# Side-chain changes in an antibody Fv directed at a bacterial phosphoesterase

The target was a bacterial phosphoesterase, possibly a single domain of a larger protein.

Target sequence: MKIGVLSDTHLHSLDAGSKLASKLLNGPFTDVDVILHAGDCVFTDLENCFYPIPWYGVRGNMDVGQATLPVSRVLDLGGKKIGMIHGWGSGCDIETHVLDYFADCHLDVLIFGHSHRPVCRQLNNMLLLNPGSPTDRRSAPYHTVALLNIESDAVTAEIIRIDNRVTSKHYEKG

Starting Fv: VH: EVQLQQSGADLVKPGASVKLSCTASGFTIIDHSMHWVKQRPEQGLEWIGRIRTRTGEKKYDPKFQGKATITTDTSSNTAYLQLSSLTSEDTAVYYCASMYVLLGYAMQYWGQGTSVTVSS VL: DIQMTQSPASLSASVGETVTITCRASGNVYLFLAWYQQKQGKSPQLLVYSAETLADGVPSRFSGSGSGTQYSLKINSLQPEDFGSYYCQHLASYPFTFGGGTKLEIK

This is the structural model for those sequences.
Amino acid sequence: MKIGVLSDTHLHSLDAGSKLASKLLNGPFTDVDVILHAGDCVFTDLENCFYPIPWYGVRGNMDVGQATLPVSRVLDLGGKKIGMIHGWGSGCDIETHVLDYFADCHLDVLIFGHSHRPVCRQLNNMLLLNPGSPTDRRSAPYHTVALLNIESDAVTAEIIRIDNRVTSKHYEKG
Amino acid sequence: EVQLQQSGADLVKPGASVKLSCTASGFTIIDHSMHWVKQRPEQGLEWIGRIRTRTGEKKYDPKFQGKATITTDTSSNTAYLQLSSLTSEDTAVYYCASMYVLLGYAMQYWGQGTSVTVSS
Amino acid sequence: DIQMTQSPASLSASVGETVTITCRASGNVYLFLAWYQQKQGKSPQLLVYSAETLADGVPSRFSGSGSGTQYSLKINSLQPEDFGSYYCQHLASYPFTFGGGTKLEIK
């Protein structure tokens, strides 16, 4: 199972959303089975730019008034448990908060956003993943998304830079 | 039906200790955090702290460090609040509450409260 | 620690009126804000979590809103059973502090 992961897109128009979707679907998100958005979508019709690919989102701090968008999710995808929450706070507190939020859940992957900084690392038996932002990198050196691969005995992810040329870095749940 | 049943009212002397209980029915506390809340007469709610039942990890408001001890016993499906070195400021109603994060990030179920009176 | 300032401290209103209760946080709580109702002589009950989401069984005349440091609970068309005390609580960081409460009384 191949999962496209993005966050913090902060888009304001259908035109911008369509351009991003075209870039991703013709590149790193080619043949993805599912798309996960870790919040601060702002332009709620972005999901429609990826139709008919299944889409799961969570509410970020900029998604005010989005009552149907849940604050967090626990998904069963490819036989693996995936927790997703946008995150909150600043600096290193963000990871502390999201880990505390899911502390009582058994997760194979924890996906968050908010910082606009990509994270992909193994934490015990769980993959901790932040895709960064494809459109609003803030202090991060690159605009990024992530690709998550789920196989029967492995979970791997890579952060993909999308500025000029797609590059990748593989991570495995080990 | 989900319920948190708390122990009965207690009248205690200054300097003593008291241990309050909160027994869950209709769910098991293993995947919940158990919280305690103080309400003095004609006053608002004060969060005391919580324990994660599965791990035993505890967090307290600094105002209750050394005053309150929160524990659980999963075999009896019960949370406890122990208050030590009681003074008149400890006269209050004490509520237990539970949180299961997948039901929403808030205290979802509340006990009926236990009145503690510290007579001088 | 984040402090919650709740206003008004007391409020008198008639059945059928609309009222708004507010909470201000001393720091950003990122929508991690709950509202509770406490009727006289009873334990608190959850009304709203995540600033805007109604708990199961809560009537649609209740609504939560806000972001950052400013949050509100609105009660439309007050009913006799709505009189009592209301509390906000933030859950963004430890300790999970409550607002001072609002006593809603019948006029």

The site included loops bearing Arg59, Asn61 and Trp88, strand residue Val74, and a helix bearing His97, Asp100 and Tyr101, followed by loop residue Asp104. Binder residues are marked VH or VL and numbered sequentially along each chain; unmarked residues belong to the target.

All structures were modeled, and every binding outcome was a prediction from those models rather than a measurement. Each variant was built on and compared with the baseline, the best design up to that point.

## VH Arg54Ser, VL Glu52Arg and VL Tyr94Asn

Predicted binding after these changes was greatly reduced, and the baseline was kept. VL Glu52 had formed a salt bridge with Arg59 and a hydrogen bond to the Gly65 backbone. VL Tyr94 had hydrogen-bonded to Asp100, while VH Arg54 only grazed Asp104. The variant could not be placed reliably on the target. Repulsion from Arg59 and the shorter reach of asparagine were plausible but inseparable causes.

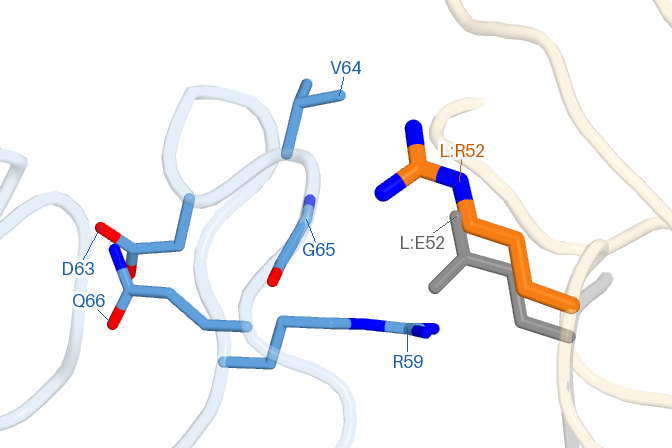
VL Glu52Arg near target Arg59, Gly65 and Gln66, with the old side chain gray, the new one orange and target residues blue. Only one of the repeated predictions is pictured each time, with dashes for its possible hydrogen bonds; the text counts only contacts that most of the models share.

## VH Val101Ser

Introducing VH Val101Ser increased predicted affinity, and the variant became the baseline. In CDR-H3, valine had simply packed against Tyr101, whereas serine hydrogen-bonded to it, both through its own backbone and to that of the target. A small polar residue apparently suited this close approach. VH Leu102 also gained contact with Phe102, although VL Glu52 lost its salt bridge to Arg59.

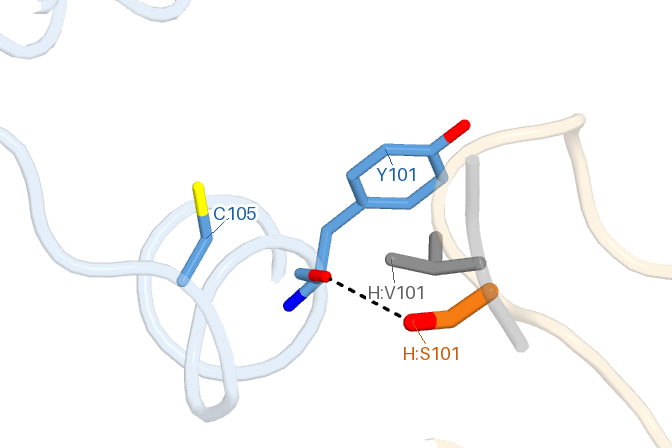
VH Val101Ser beside target Tyr101 and Cys105.

## VH Tyr105Arg

The predicted effect of VH Tyr105Arg was that binding became neither stronger nor weaker, so the baseline stood. Arginine lay against Trp88 and Tyr101, as tyrosine had, and added a salt bridge to Asp100. Its long chain and flat guanidinium group may have substituted for the ring, with the new charge pairing offset by the cost of shedding water.

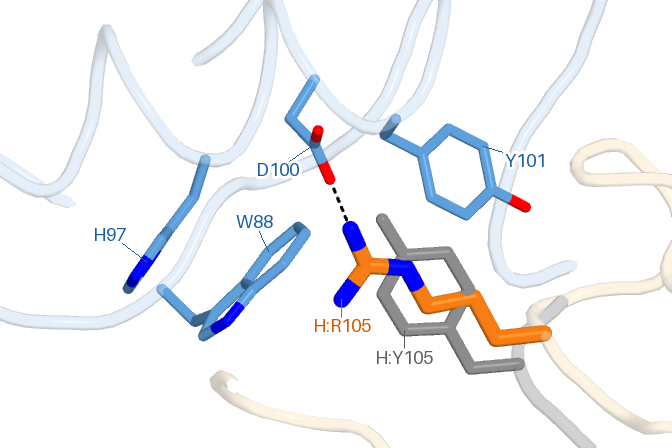
VH Tyr105Arg among target Trp88, His97, Asp100 and Tyr101.

## VH Leu102Asn and VL Phe32Leu

These changes seemed to diminish predicted affinity and were dropped. At VH position 102, leucine had rested on Phe102, whereas asparagine touched Val74, placing a polar amide against a nonpolar surface. In CDR-L1, VL Leu32 still met Trp88 but lacked the broad face of phenylalanine. Either change could have impaired hydrophobic packing.

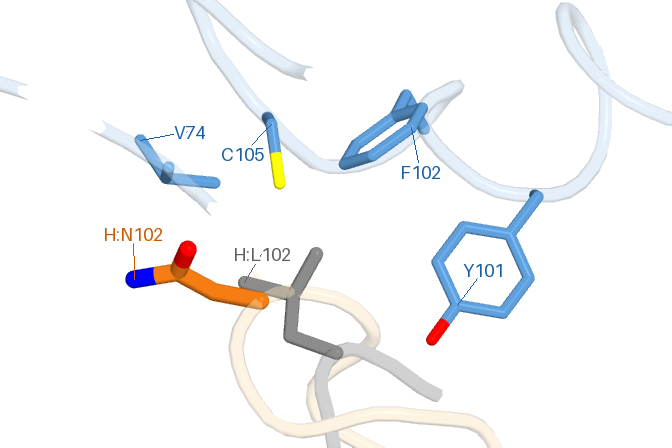
VH Leu102Asn near target Val74, Tyr101, Phe102 and Cys105.

## VL Leu31Asp and VL Ser50Lys

This pair was predicted to render the binder far less potent at binding than the baseline, and was discarded. VL Leu31 had packed against Asn61, and the backbone of VL Ser50 had hydrogen-bonded to Arg59. No dependable arrangement emerged for the variant. Lysine may have crowded or repelled Arg59, and aspartate may have been costly to bury.

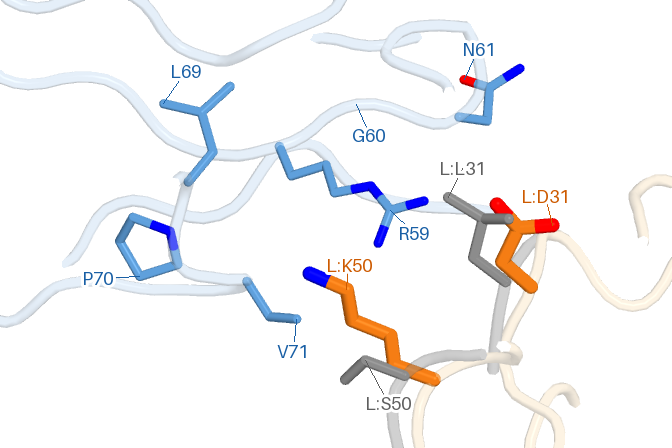
VL Ser50Lys and VL Leu31Asp near target Arg59, Asn61 and Val71.

## VH Ser33Arg and VL Thr53Asn

In the models, these changes appeared favorable to binding, and both entered the baseline. VH Ser33, in CDR-H1, had made no lasting contact. Arginine reached Asp100 and Asp104, forming salt bridges with them and hydrogen bonds to the backbone of Asp100 and Tyr101, while VH Arg52 gave up its bridge to Asp100. VL Asn53 retained threonine's hydrogen bond to Arg59 and added one to the Ala67 backbone. A long cation was a natural match for the acidic patch, but either change could have contributed.

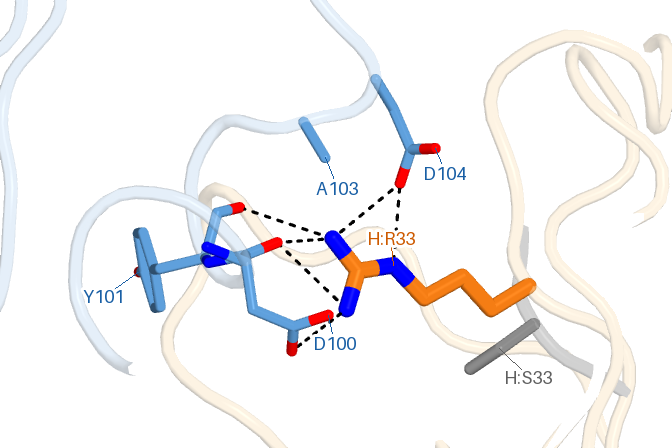
VH Ser33Arg facing target Asp100, Tyr101, Ala103 and Asp104.

## VH Gly104Ser and VL Ser50Gly

Predicted binding after these changes was essentially unchanged, and neither was adopted. VH Gly104 had made a backbone hydrogen bond to Tyr101, which serine lost, and the neighboring VH Leu102 and VH Tyr105 also shed contacts. VL Gly50 formed a backbone hydrogen bond to Arg59, which serine had only brushed in this baseline. The gain and losses may have balanced.

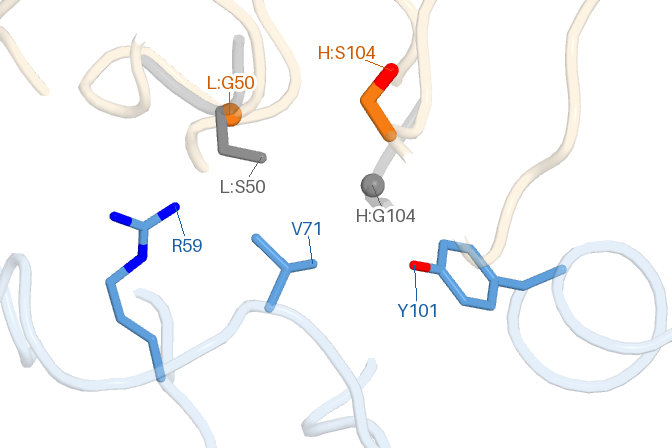
VL Ser50Gly and VH Gly104Ser with target Arg59, Val71 and Tyr101.

## VH Ser101Arg

Introducing VH Ser101Arg decreased predicted affinity, so serine stayed. The hydrogen bonds to Tyr101 disappeared, and arginine only skimmed Tyr101, Asp104 and Cys105 without forming a salt bridge. VH Leu102 also lost its backbone bond to Ser72. The larger side chain probably kept CDR-H3 from seating closely.

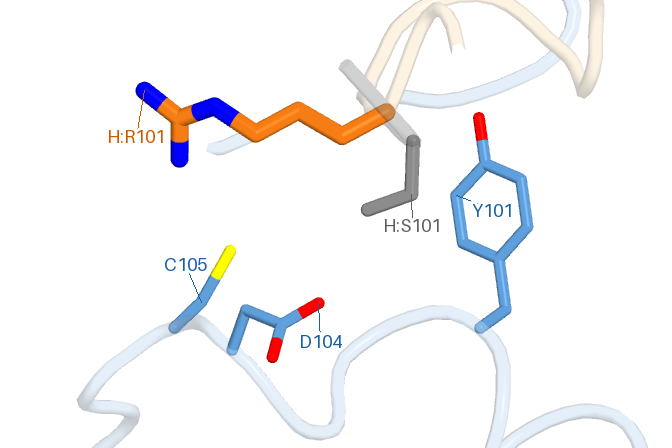
VH Ser101Arg beside target Tyr101, Asp104 and Cys105.

## VH Arg33Phe and VL Asn53Phe

The predicted effect of these changes was weaker binding, and the baseline was retained. VH Phe33 replaced none of arginine's salt bridges or hydrogen bonds. VH Arg50 also lost its bridge to Asp100, although VH Arg54 gained one to Asp104. VL Phe53 exchanged hydrogen bonds to Arg59 and Ala67 for packing against Arg59 and Val71. Nonpolar rings seemed a poor trade for the polar interactions.

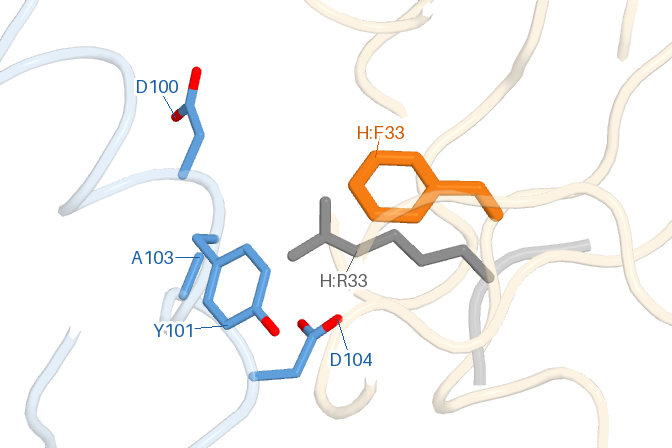
VH Arg33Phe opposite target Asp100, Tyr101 and Asp104.

## VH Arg33Ser and VH Arg52Ser

These changes seemed to diminish predicted affinity sharply and were not kept. VH Ser33 scarcely reached Asp104, and arginine's network around Asp100 was gone. In CDR-H2, VH Ser52 hydrogen-bonded to Asp104, whereas arginine had packed against Ala103. Removing both positive charges probably left the acidic patch poorly complemented, despite new contacts between VH Arg54 and Asp104.

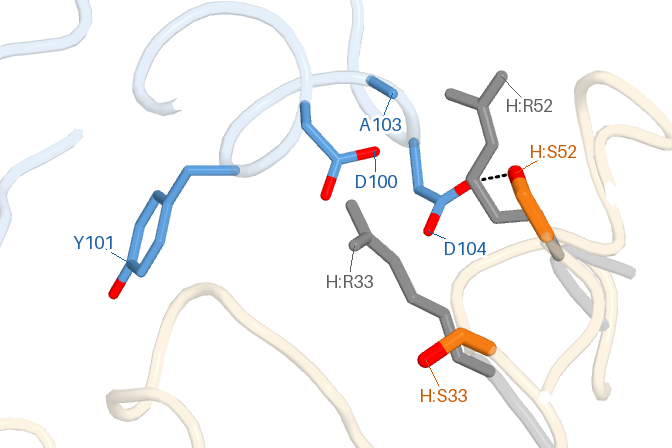
VH Arg33Ser and VH Arg52Ser near target Asp100, Ala103 and Asp104.

## VH Arg52Pro, VH Gly104Ser and VL Phe32Leu

This combination was expected to make the binder less potent at binding, and the baseline stood. VH Pro52 lost the Ala103 contact and only grazed Asp104. VH Ser104 again lacked glycine's bond to Tyr101, and VL Leu32 kept Trp88 but lost Val71. Since VH Gly104Ser had been tolerated in another combination, the proline or the missing ring was the likelier cause.

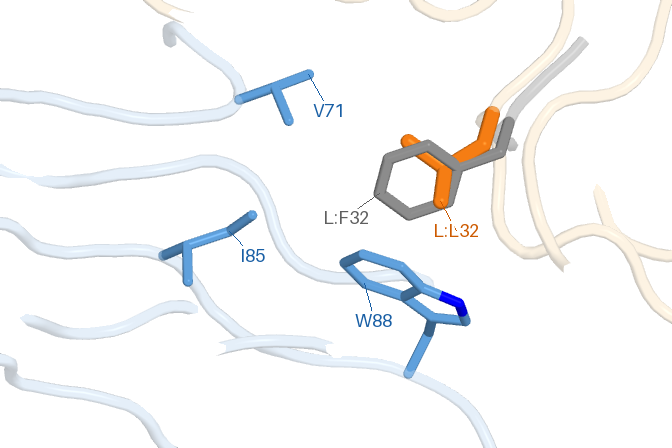
VL Phe32Leu near target Val71, Ile85 and Trp88.

## VL Asn53Asp and VL Ala92Ser

These changes appeared inconsequential for predicted binding and were not carried forward. VL Asp53 converted the hydrogen bond with Arg59 into a salt bridge but lost the bond to Ala67, and CDR-H3 lost hydrogen bonds to Ser72 and Tyr101. VL Ser92 bonded to Trp88 through its backbone, as alanine had, which probably explained the tolerance there.

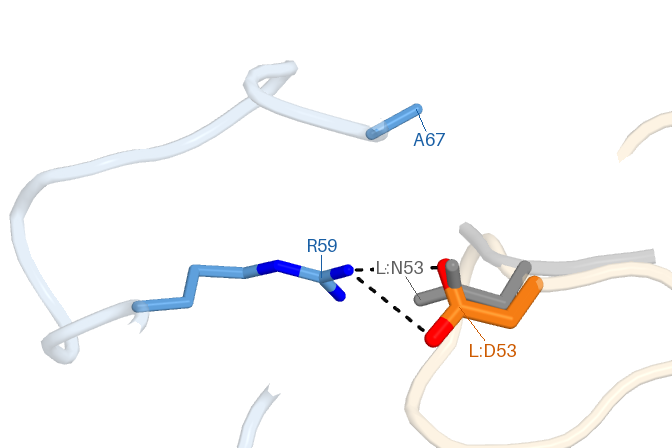
VL Asn53Asp beside target Arg59 and Ala67.

## VH Tyr105Trp, VL Leu31Trp and VL Phe32Arg

Predicted binding after these changes was reduced, leaving the baseline in place. VH Trp105 still packed against Trp88 and Tyr101 but lost tyrosine's hydrogen bonds to Asp100 and the Tyr101 backbone. VL Trp31 added Arg59 to leucine's contact with Asn61. VL Arg32 kept Trp88 but lost Val71, bringing charge to a nonpolar surface. The extra aromatic bulk apparently did not offset these losses.

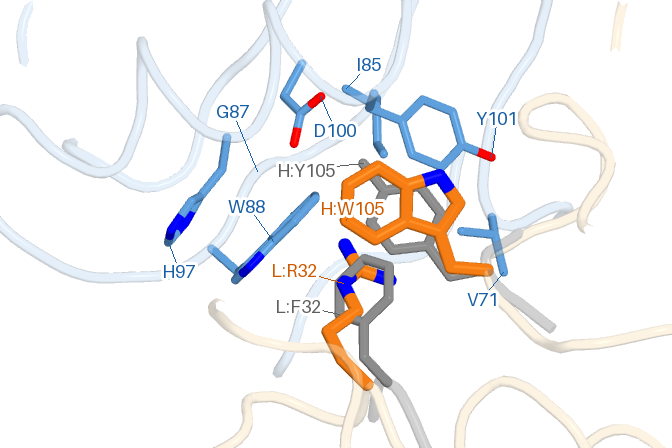
VH Tyr105Trp and VL Phe32Arg with target Val71, Trp88, Asp100 and Tyr101.

## VH Arg52Tyr and VH Gly104Leu

Introducing these changes greatly decreased predicted affinity, and both were dropped. VH Arg52 had rested on Ala103, and the VH Gly104 backbone had bonded to Tyr101. The modeled complex was too uncertain to assign new contacts. Leucine may have been too large where glycine and serine had fitted, though tyrosine's bulk or lack of charge could also have mattered.

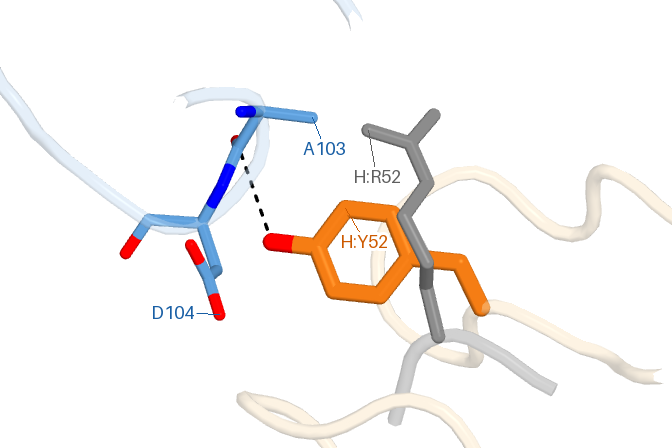
VH Arg52Tyr near target Ala103 and Asp104.

## VH Leu102Ile, VL Ala51Val and VL Ser93Asp

The predicted effect of these changes was stronger binding, and all entered the baseline. VH Ile102 preserved the backbone bond to Ser72 and the contact with Phe102, while trading Val74 and Cys105 for Tyr101. In CDR-L3, VL Asp93 hydrogen-bonded to His97, which serine had hardly reached. VL position 51 made no persistent contact before or after, and VL Glu52 lost the Arg59 salt bridge it had regained. The new bond and the repacking were both plausible contributors.

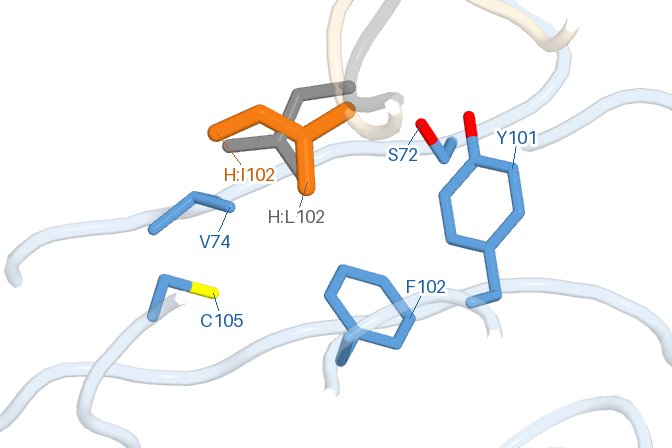
VH Leu102Ile among target Ser72, Val74, Tyr101, Phe102 and Cys105.

## VL Tyr30Arg, VL Leu31Phe and VL Phe32Leu

These CDR-L1 changes seemed to diminish predicted affinity severely, and the baseline was kept. VL Tyr30 had spanned Asn61, Trp88, Gly89 and His114, of which arginine retained only Asn61 and Trp88. VL Phe31 touched Val71 instead of leucine's partners, Arg59 through Asn61, and VL Leu32 again lost Val71. The loop probably no longer matched the surface around Trp88.

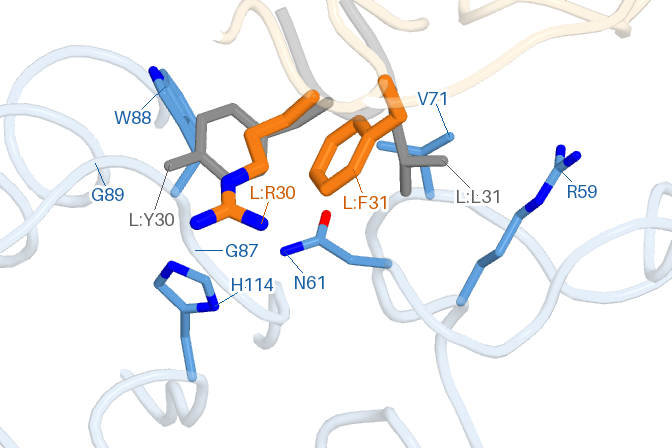
VL Leu31Phe and VL Tyr30Arg near target Arg59, Asn61, Trp88 and His114.

## VH Ser101Gly, VL Tyr30Val and VL Asp93Ala

This combination was predicted to leave the binder far less potent at binding, and was discarded. VH Gly101 lost serine's hydrogen bonds to Tyr101, VL Val30 fell short of Gly89 and His114, and VL Ala93 no longer engaged His97. Each smaller side chain gave up interactions, so the decline could not be assigned to any one.

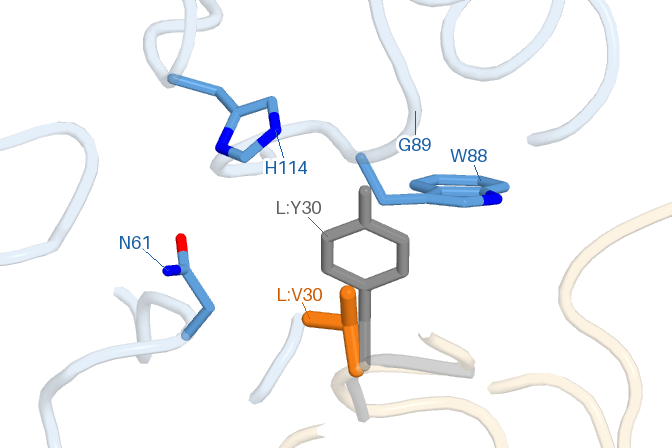
VL Tyr30Val near target Asn61, Trp88, Gly89 and His114.

## The best design and what the target favored

The best design carried VH Ser33Arg, VH Val101Ser, VH Leu102Ile, VL Ala51Val, VL Thr53Asn and VL Ser93Asp. Its interface was modeled with confidence, and its predicted binding was far better than that of the starting Fv.

Final Fv: VH: EVQLQQSGADLVKPGASVKLSCTASGFTIIDHRMHWVKQRPEQGLEWIGRIRTRTGEKKYDPKFQGKATITTDTSSNTAYLQLSSLTSEDTAVYYCASMYSILGYAMQYWGQGTSVTVSS VL: DIQMTQSPASLSASVGETVTITCRASGNVYLFLAWYQQKQGKSPQLLVYSVENLADGVPSRFSGSGSGTQYSLKINSLQPEDFGSYYCQHLADYPFTFGGGTKLEIK

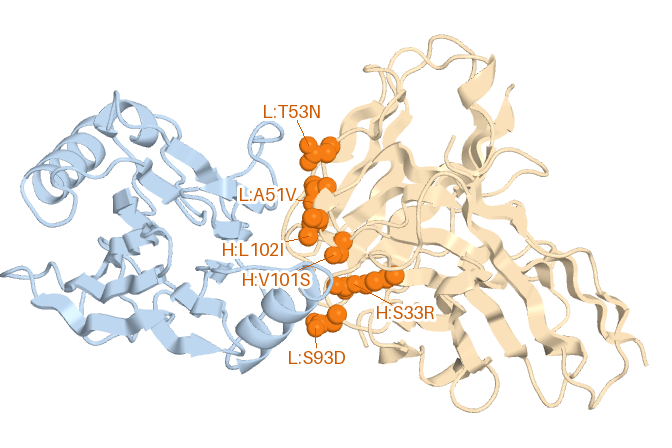
The final complex, with the target pale blue, the binder pale orange and side chains that differ from the start as orange spheres.

The predictions favored positive charge facing Asp100 and Asp104, supplied by VH Arg33 and VH Arg50 with VH Arg52 nearby. Against Tyr101 and Phe102, they favored a close-fitting CDR-H3, with serine at VH 101, a branched hydrophobic residue at VH 102 and a small one at VH 104. VH 105 accepted tyrosine or arginine, each able to pack against the target's rings while engaging Asp100.

Around Trp88, the models favored the aromatic VL Tyr30 and VL Phe32, with VL Leu31 between them. Polar or acidic residues suited the edges: VL Asn53 or VL Asp53 at Arg59, VL Asp93 at His97 and VL Tyr94 at Asp100. Only the preferences at VH 101 and VH 105 rested on isolated changes; the rest were inferred from combinations and contacts.

An added salt bridge did not by itself ensure better predicted binding. The predictions argued against placing cations beside Arg59, removing the arginines facing the acidic patch, putting bulk at VH 101 or VH 104, and replacing the CDR-L1 rings.